The target is precorrin-2 dehydrogenase from Absicoccus porci, met here by an 87-residue minibinder.

Target sequence: MSYFSLMIDLDQKQVLIIGGQKTALRKAHQLKQFGADIHIISETICDQLRSYPYEIRSVKPSDICSRYDLIIAATNQREVNAWIAQMCKQERILVNVVDDPALCTFIFPAILKQDDVIVGIS

Starting binder sequence: GEAEKAAEALSKVSPEKARLAIRLARELLKDYQEAYARGLFPNADEPYAHIEASRNSDPGASRTYPVPRDNPEALLLVLIQIFAARL

Modelled complex:
Amino acid sequence: MSYFSLMIDLDQKQVLIIGGQKTALRKAHQLKQFGADIHIISETICDQLRSYPYEIRSVKPSDICSRYDLIIAATNQREVNAWIAQMCKQERILVNVVDDPALCTFIFPAILKQDDVIVGIS
Amino acid sequence: GEAEKAAEALSKVSPEKARLAIRLARELLKDYQEAYARGLFPNADEPYAHIEASRNSDPGASRTYPVPRDNPEALLLVLIQIFAARL
């Protein structure tokens, strides 16, 4: 297992978050700070996620497509998260699966941005 | 050591920036410790955590600080130095 750190420009990158609860909210807020365009698909969403473009429904295979630069699988169903990760690998889309680093193709550091200063720990 | 370096860095900024540097360092360390406890880092058995600092205006000039992963005091003190120097 070989992880390489790199800096990416998230400004206006298209990020799909599949999930609608507290973890999805934290990821959305974090990525928004870096300029990402967040899209939510979930069967249920918490109120705070309503400020992002969202669809209330189940994820389907056609959602896993190259219009998204990154996909975050944040459902509470491990098998759903696993097939999202498999589809992302087939489509060559970077995926983070919440609480399952073995299925990820990228990981988040603990990260904080204050004005121009960015600091992360991994 | 790291405590002396952190005190030096804090002495060079206004009291307001010093308080902000300490608050941000504590918040980020807390977030890191929670993520680590949840098993979110695939390299968690390596002895060093890696603190990476950069500027949004110059992202290619990032700098990495390896710090013993099981030493939260050292993690905090290095974070304070970084925030105090860069804010």

Every structure and every ranking below comes from computation; nothing has been measured, so better and worse refer only to how good the interface is predicted to be.

The first round paired P42->L, in a binder loop, with F83->L, on the binder's third helix. Together they are expected to reduce affinity, so the parent sequence stayed as it was. P42 had rested against the target's M1, Y3 and I107; L42 kept M1 and Y3 but exchanged I107 for P101. F83 had covered L112, V117 and V119 on the target, and L83 kept only V119. Leucine is smaller than phenylalanine and lacks its ring, which may be why it covered less of this greasy strand surface, though the pair leaves the blame shared.

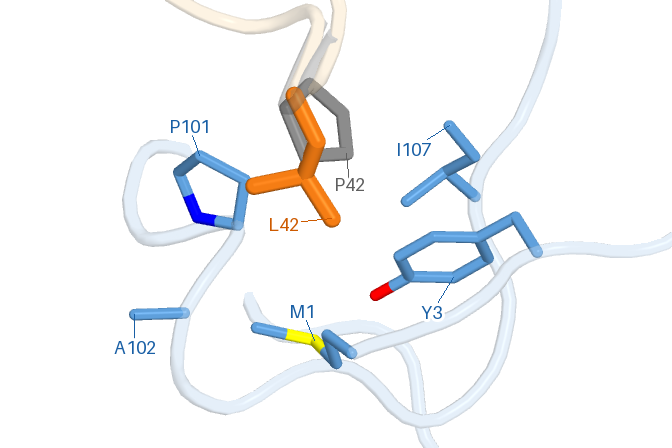
P42->L near the target's M1, Y3, P101 and I107, with the old side chain in gray, the new one in orange and the target's residues in blue. Here and below, any dashes link polar atoms that lie close in one sampled model; the text counts only contacts that most of the models share.

The second round joined A35->Q, on the binder's second helix, to L40->S, in the loop that follows it. This pair ranks better than the parent sequence, and both substitutions were carried forward. A35 had made no steady contact, while Q35 came into light contact with the target's K27, F108, P109 and A110. L40 had pressed on the target's D99, where S40 sat only lightly. The binder's unchanged D31 also gained a salt bridge with the target's R26 and a hydrogen bond to Q30. Small, polar serine probably suits charged D99 better than leucine does, but the two substitutions were not separated.

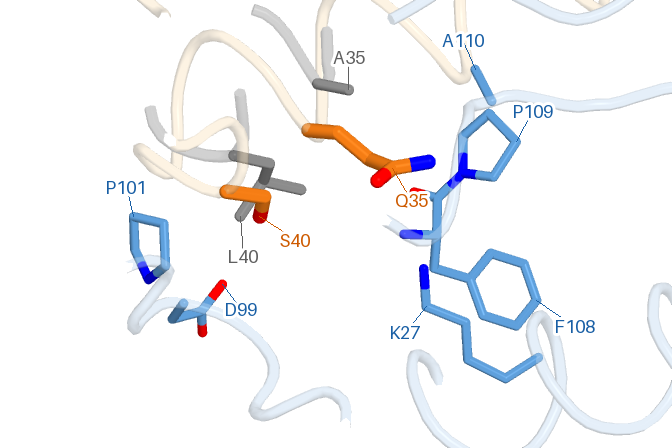
A35->Q and L40->S, with the target's K27, D99, P101, F108, P109 and A110.

Next came Y32->A, on the second helix, with R55->Y, on the binder's first strand. The combination ranks worse, and the parent sequence was kept. A32 still touched the target's I121, as Y32 had, but with a much smaller side chain. R55 had formed a salt bridge with the target's D116; Y55 touched D116 and V117 without one. The likeliest cost is that lost charge pairing, since tyrosine carries no positive charge, although the smaller residue at 32 could also have contributed.

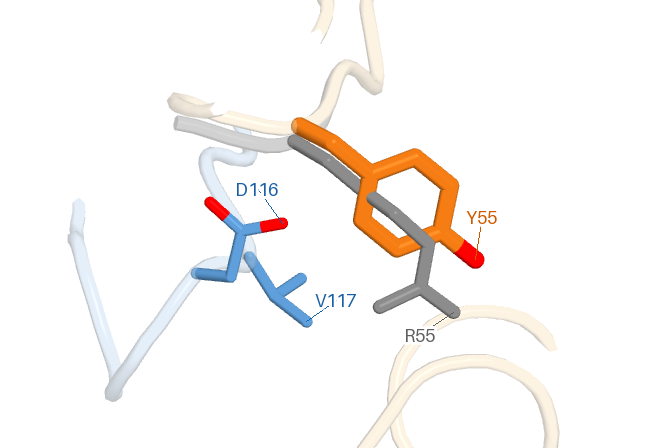
R55->Y beside the target's D116 and V117.

The fourth round brought together F41->Y, in the loop after the second helix, and I82->A, on the third helix. It is expected to reduce affinity, and neither substitution was kept. Y41 held F41's contact with the target's S122 and added a side-chain hydrogen bond to the backbone of A110. A82 touched V119 about as well as I82 had. The losses lay elsewhere: the binder's E34 gave up its salt bridge with the target's R26, and R55 its contact with D116. Those may outweigh the new hydrogen bond.

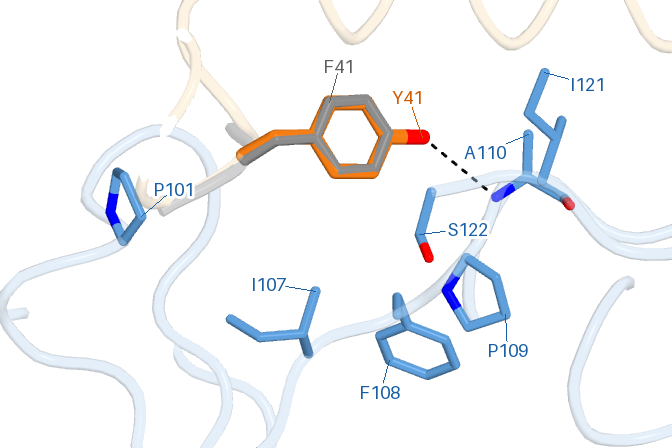
F41->Y near the target's F108, P109, A110, I121 and S122.

D31->G, on the second helix, was then tried with F83->A, on the third. This pair ranks far worse, and the parent sequence stood. D31 had paired with the target's R26, bonded to Q30 and touched A110; G31 kept only a faint contact with A110. F83's cover over L112, V117 and V119 disappeared entirely with A83. Two anchors were stripped of their side chains at once, which plausibly accounts for the size of the drop, but not for how it divides between them.

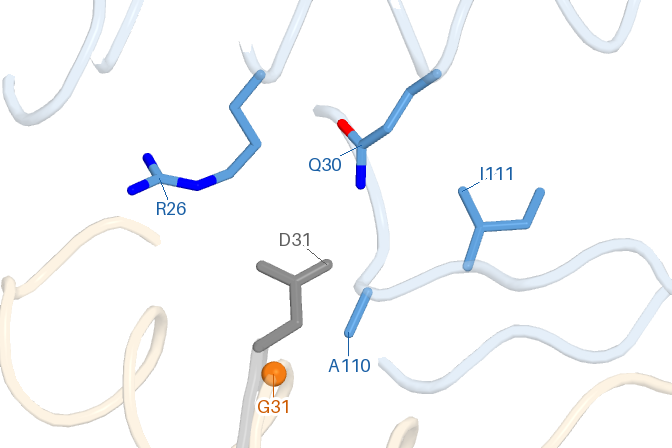
D31->G facing the target's R26, Q30 and A110.

In the following round, Q35->K on the second helix accompanied E52->Q on the first strand. The result is a lower rank, with nothing carried forward. K35 lay more firmly against the target's P109 and A110 than Q35 had, and Q52 kept the backbone pairing with G120 that E52 had made. However, the binder's D31 and E34 both lost their salt bridges with the target's R26. A likely reason is that lysine adds positive charge beside a patch that already holds K27 and R26.

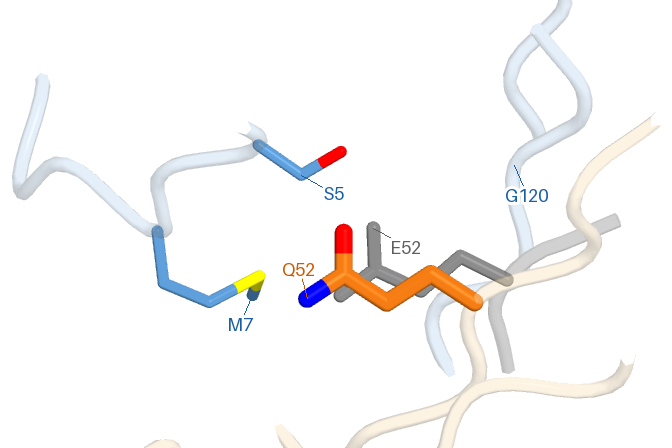
E52->Q on the binder's first strand, with the target's S5, M7 and G120.

Another round changed D31->N, on the second helix, and F41->W, in the loop after it. Predicted affinity falls with this pair, and the parent sequence was retained. W41 reached further than F41, touching the target's P109 and I121 as well as S122. N31, by contrast, kept only a slight contact with A110 and lost both the salt bridge with R26 and the hydrogen bond to Q30. Asparagine is close to aspartate in size but has no charge, so the missing charge is the probable cost, even if tryptophan's part is unknown.

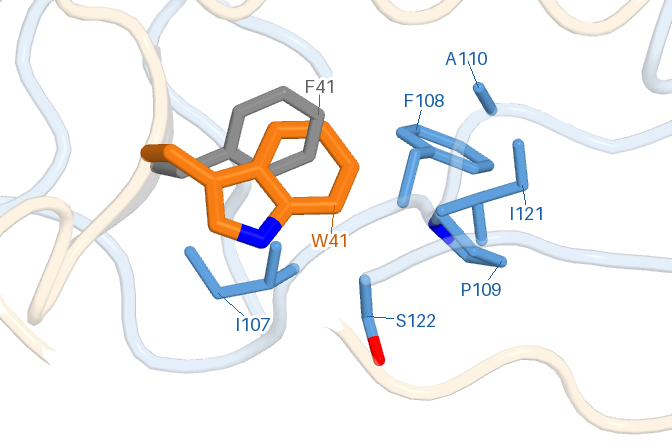
F41->W among the target's F108, P109, A110, I121 and S122.

Two arginines became lysines in the next round: R55->K on the first strand and R69->K in a loop. The double substitution ranks worse and was dropped. R55 had a salt bridge with the target's D116, whereas K55 only grazed D116 and I118. R69's light contact with S122 was lost with K69. Lysine has the same charge as arginine, so charge alone does not seem to be enough at 55; the weaker contact with D116 is the more likely problem.

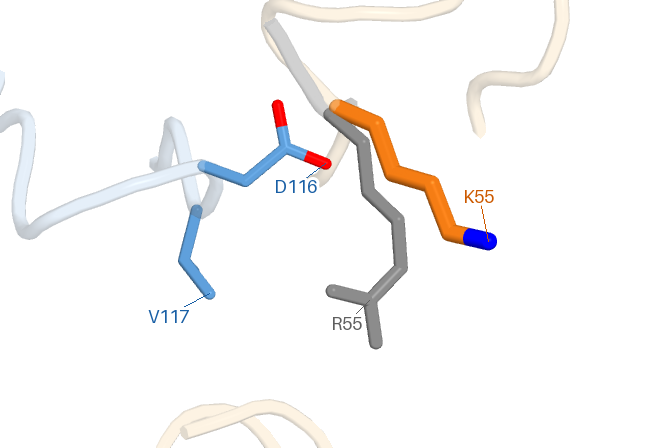
R55->K beside the target's D116 and V117.

L24->M, on the second helix, was next paired with E52->D, on the first strand. It is expected to reduce affinity, leaving the parent sequence in place. M24 touched the same target residues as L24, namely L112 and Q114, and D52 kept the backbone pairing with G120. The binder's R38 did come near the target's R26, an unfavorable meeting of like charges, but the contacts offer no firm explanation for the result.

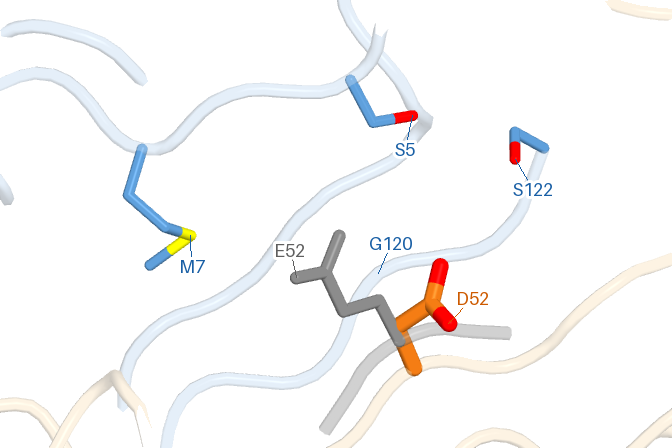
E52->D on the first strand, with the target's S5, M7, G120 and S122.

Then L28->M, in the middle of the second helix, was combined with L87->P, at the binder's last residue. The pair ranks far worse, and neither change was adopted. M28 kept most of L28's greasy contacts, holding I111, L112, V119 and I121 on the target while trading A110 for G120. P87 lost L87's contact with Q114, and the binder's F83 no longer reached V117. The lost cover at this end of the interface may matter more than the change at 28, but no round tested them apart.

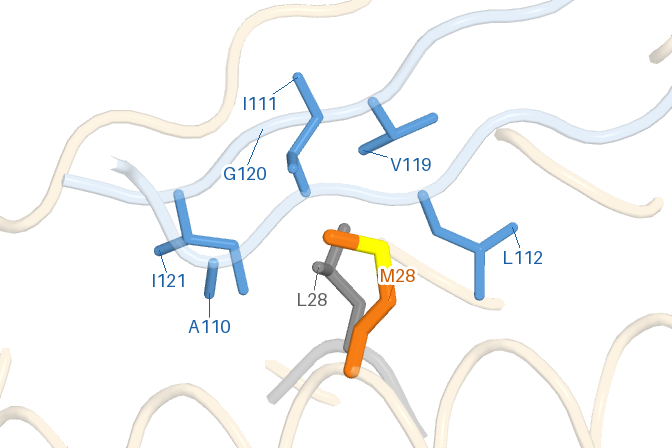
L28->M over the target's A110, I111, L112, V119, G120 and I121.

P42->R, in the loop after the second helix, was joined by E52->L, on the first strand. Despite a richer set of contacts, this pair ranks worse, and the parent sequence remained. R42 still touched the target's M1, Y3 and P101, and its side chain added hydrogen bonds to the backbone of P101 and A102. L52 gained M7 and kept its pairing with G120. The visible loss was the salt bridge between the binder's E34 and the target's R26, which may not be the whole explanation.

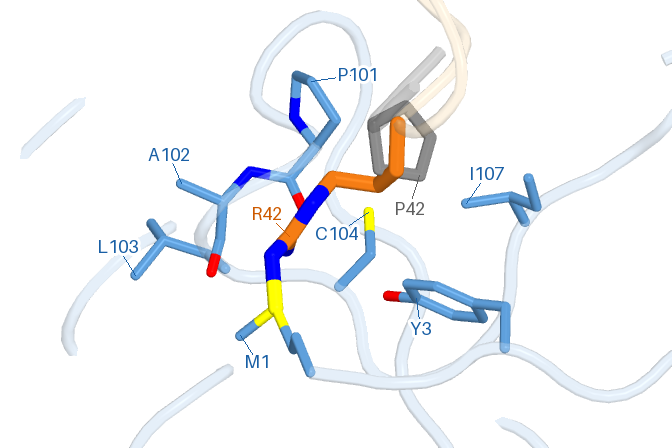
P42->R near the target's M1, Y3, P101, A102 and I107.

Both substitutions of the next round, E27->T and D31->Q, fell on the second helix. They are expected to reduce affinity and were not carried forward. T27 touched the target's L112 just as E27 had. Q31 kept A110 but lost the salt bridge with R26 and the hydrogen bond to Q30. As with glycine and asparagine at 31, the negative charge was gone, which is the likeliest reason. Gains by the binder's Q35, including a side-chain hydrogen bond to the backbone of F108, did not make up for it.

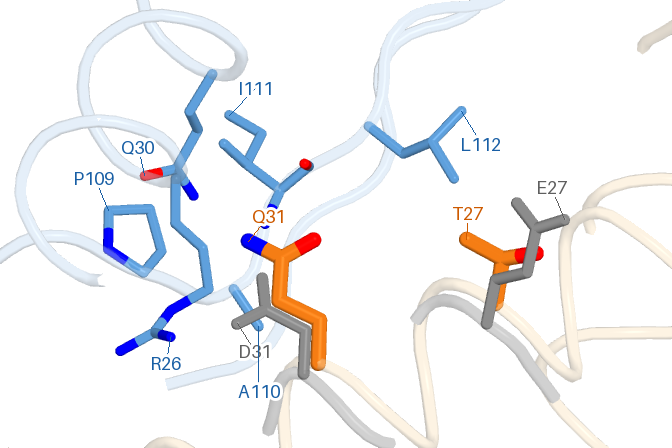
E27->T and D31->Q, with the target's R26, Q30, A110 and L112.

R38->K, near the end of the second helix, was tried with E52->Q, on the first strand. This time the rank was about the same, and the parent sequence was kept. R38 had a salt bridge with the target's D99; K38 gave that up for a hydrogen bond to T23, while sitting near the like-charged R26. Q52 again preserved the backbone pairing with G120. That pairing does not depend on the side chain's charge, which may be why glutamine was tolerated here.

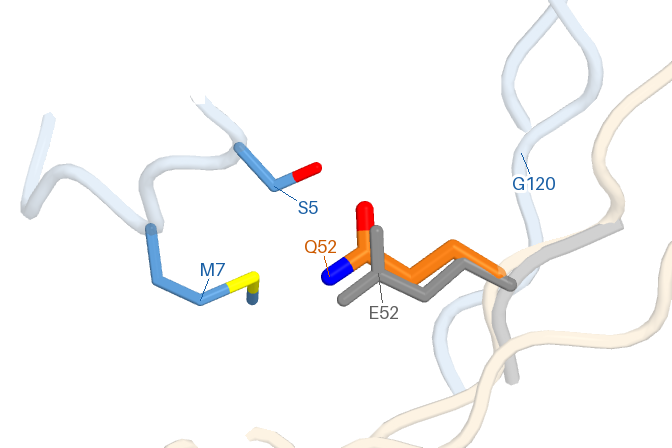
E52->Q in the setting of R38->K, with the target's S5, M7 and G120.

The next round put two large aromatics in place: D31->W on the second helix and S54->Y on the first strand. Together they rank worse, so neither entered the parent sequence. W31 lay against the target's R26 and Q30 but could not replace D31's salt bridge. Y54 kept S54's backbone pairing with I118 and added side-chain contact with M7 and I118, while the binder's R55 lost its salt bridge with D116. The lost charge at 31 is the likelier weakness, though this round alone cannot show it.

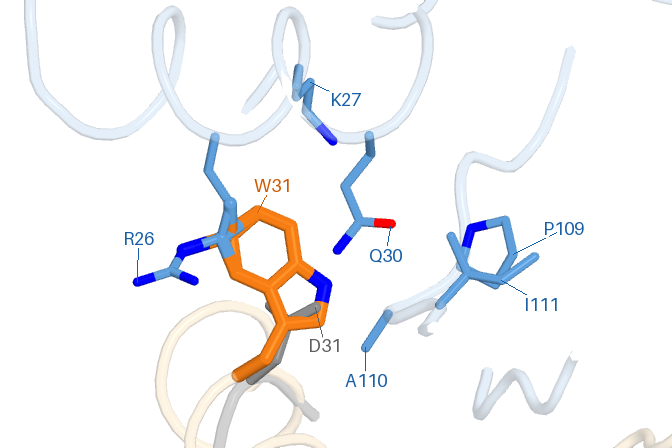
D31->W against the target's R26, Q30 and A110.

R38->K returned in the following round, now with I82->R on the third helix. Predicted affinity drops, and the parent sequence was unchanged. K38 stayed in contact with the target's D99 but without the salt bridge, and again sat near R26. R82 touched V119 more firmly than I82 had, yet the binder's L79 lost I121 and D31 lost A110. Because R38->K had been part of a neutral pair, suspicion leans toward 82, where arginine sets a charge against a greasy valine.

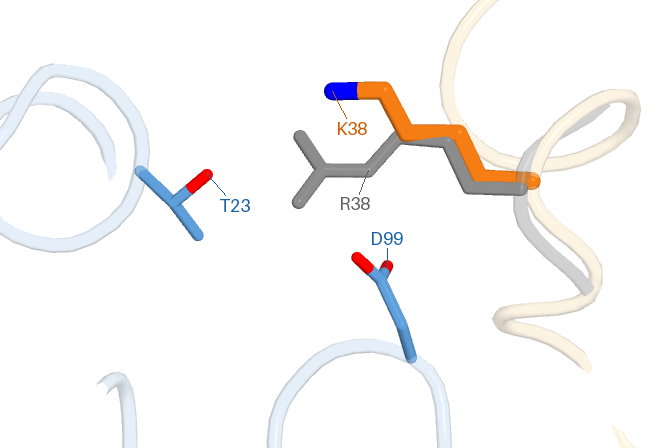
R38->K near the target's T23 and D99.

L29->A, on the second helix, was then paired with S54->Y, on the first strand. This combination ranks better, and both substitutions joined the parent sequence. Position 29 had no steady target contact before or after. Y54 kept the backbone pairing with the target's I118 and laid its side chain against M7 and I118; the binder's L75 also gained I121. R55 lost its salt bridge with D116, evidently a bearable price here. Tyrosine's larger, aromatic side chain probably helps by covering greasy surface that serine left open.

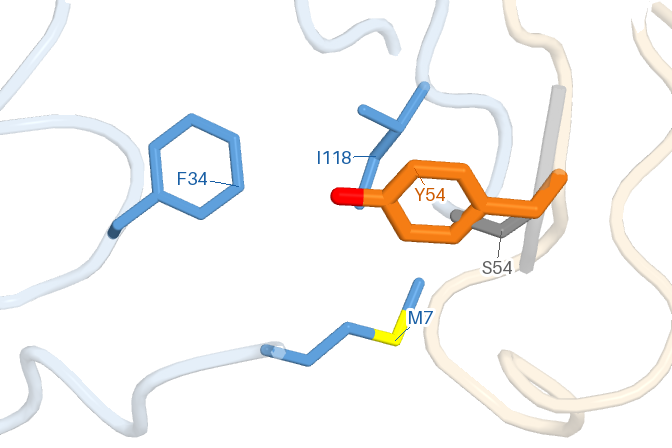
S54->Y beside the target's M7, F34 and I118.

Two conservative substitutions on the first strand followed, I51->L and A53->S. The pair ranks worse and was set aside. L51 touched the target's I121 as I51 had, and S53 kept the same light contact with I118 and V119 as A53. Nothing in the contacts explains the decline.

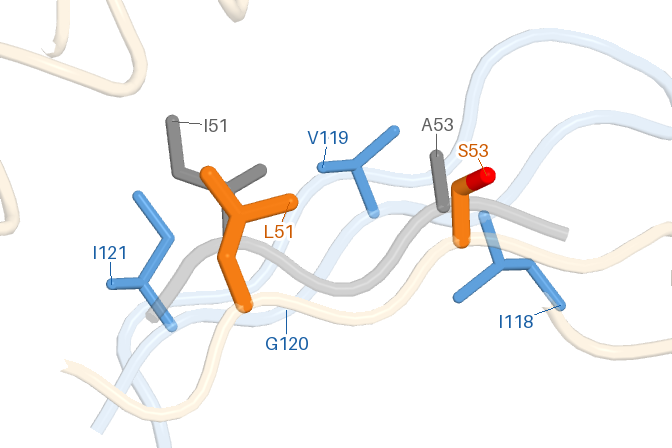
I51->L and A53->S along the target's I118, V119, G120 and I121.

Q35->K came back on the second helix, this time with G60->S in a loop. It is expected to reduce affinity, and the parent sequence was kept. Q35 had been hydrogen-bonded to the target's K27; K35 faced that lysine with a like charge, though it gained contact with P109 and A110. D31 again lost its salt bridge with R26. Position 60 touched nothing in either form, so repulsion around 35 is the more probable cause.

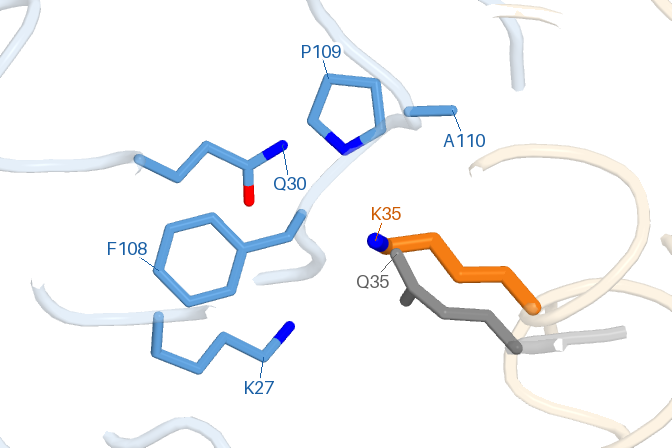
Q35->K near the target's K27, Q30, F108, P109 and A110.

The best design overall is therefore the parent sequence left by the L29->A and S54->Y round, which also carries A35->Q and L40->S. It ranks far better than the starting binder.

Best binder sequence: GEAEKAAEALSKVSPEKARLAIRLARELAKDYQEQYARGSFPNADEPYAHIEAYRNSDPGASRTYPVPRDNPEALLLVLIQIFAARL

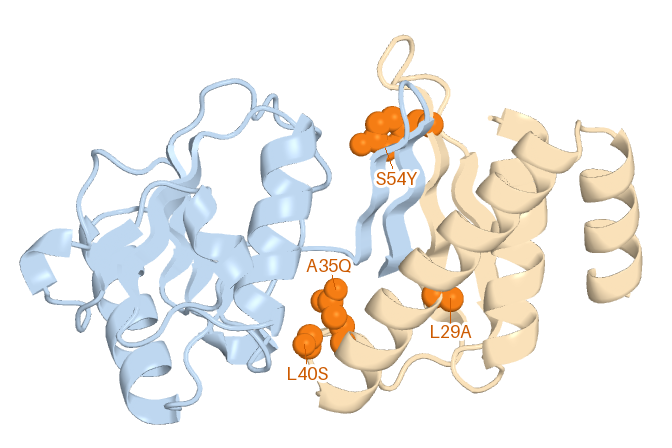
The whole complex, with the target in pale blue, the binder in pale orange and the side chains that differ from the start shown as orange spheres.

For this target, the predictions favor a binder that joins a greasy core to a few well-placed charges. The core lies over the target's strand residues L112, V117, V119 and I121, covered by the binder's L24, L28, L79 and F83. Position 83 seems to want a large aromatic: leucine and alanine both sat in losing pairs, with alanine's far worse. On the first strand, backbone pairing with the target's S122, G120 and I118 forms the frame, and a tyrosine at 54 appears to add useful cover over M7 and I118, having ranked better once a negative charge remained at 31.

That charge is the most consistent lesson. Position 31 favors aspartate, facing the target's R26 and Q30; glycine, asparagine, glutamine and tryptophan all ranked worse, though always alongside another change. Position 35 favors neutral, polar glutamine, and added positive charge near K27 and R26 is best avoided. Serine at 40 appears to suit the neighborhood of D99. Arginine at 55 is favored over lysine or tyrosine, even though its salt bridge with D116 can be spared. Proline at 42 and isoleucine at 82 are also safest left alone, since both alternatives tried at each ranked worse, again only in pairs. More contacts did not reliably mean a better rank, so a new contact is worth little if it disturbs the charges around R26.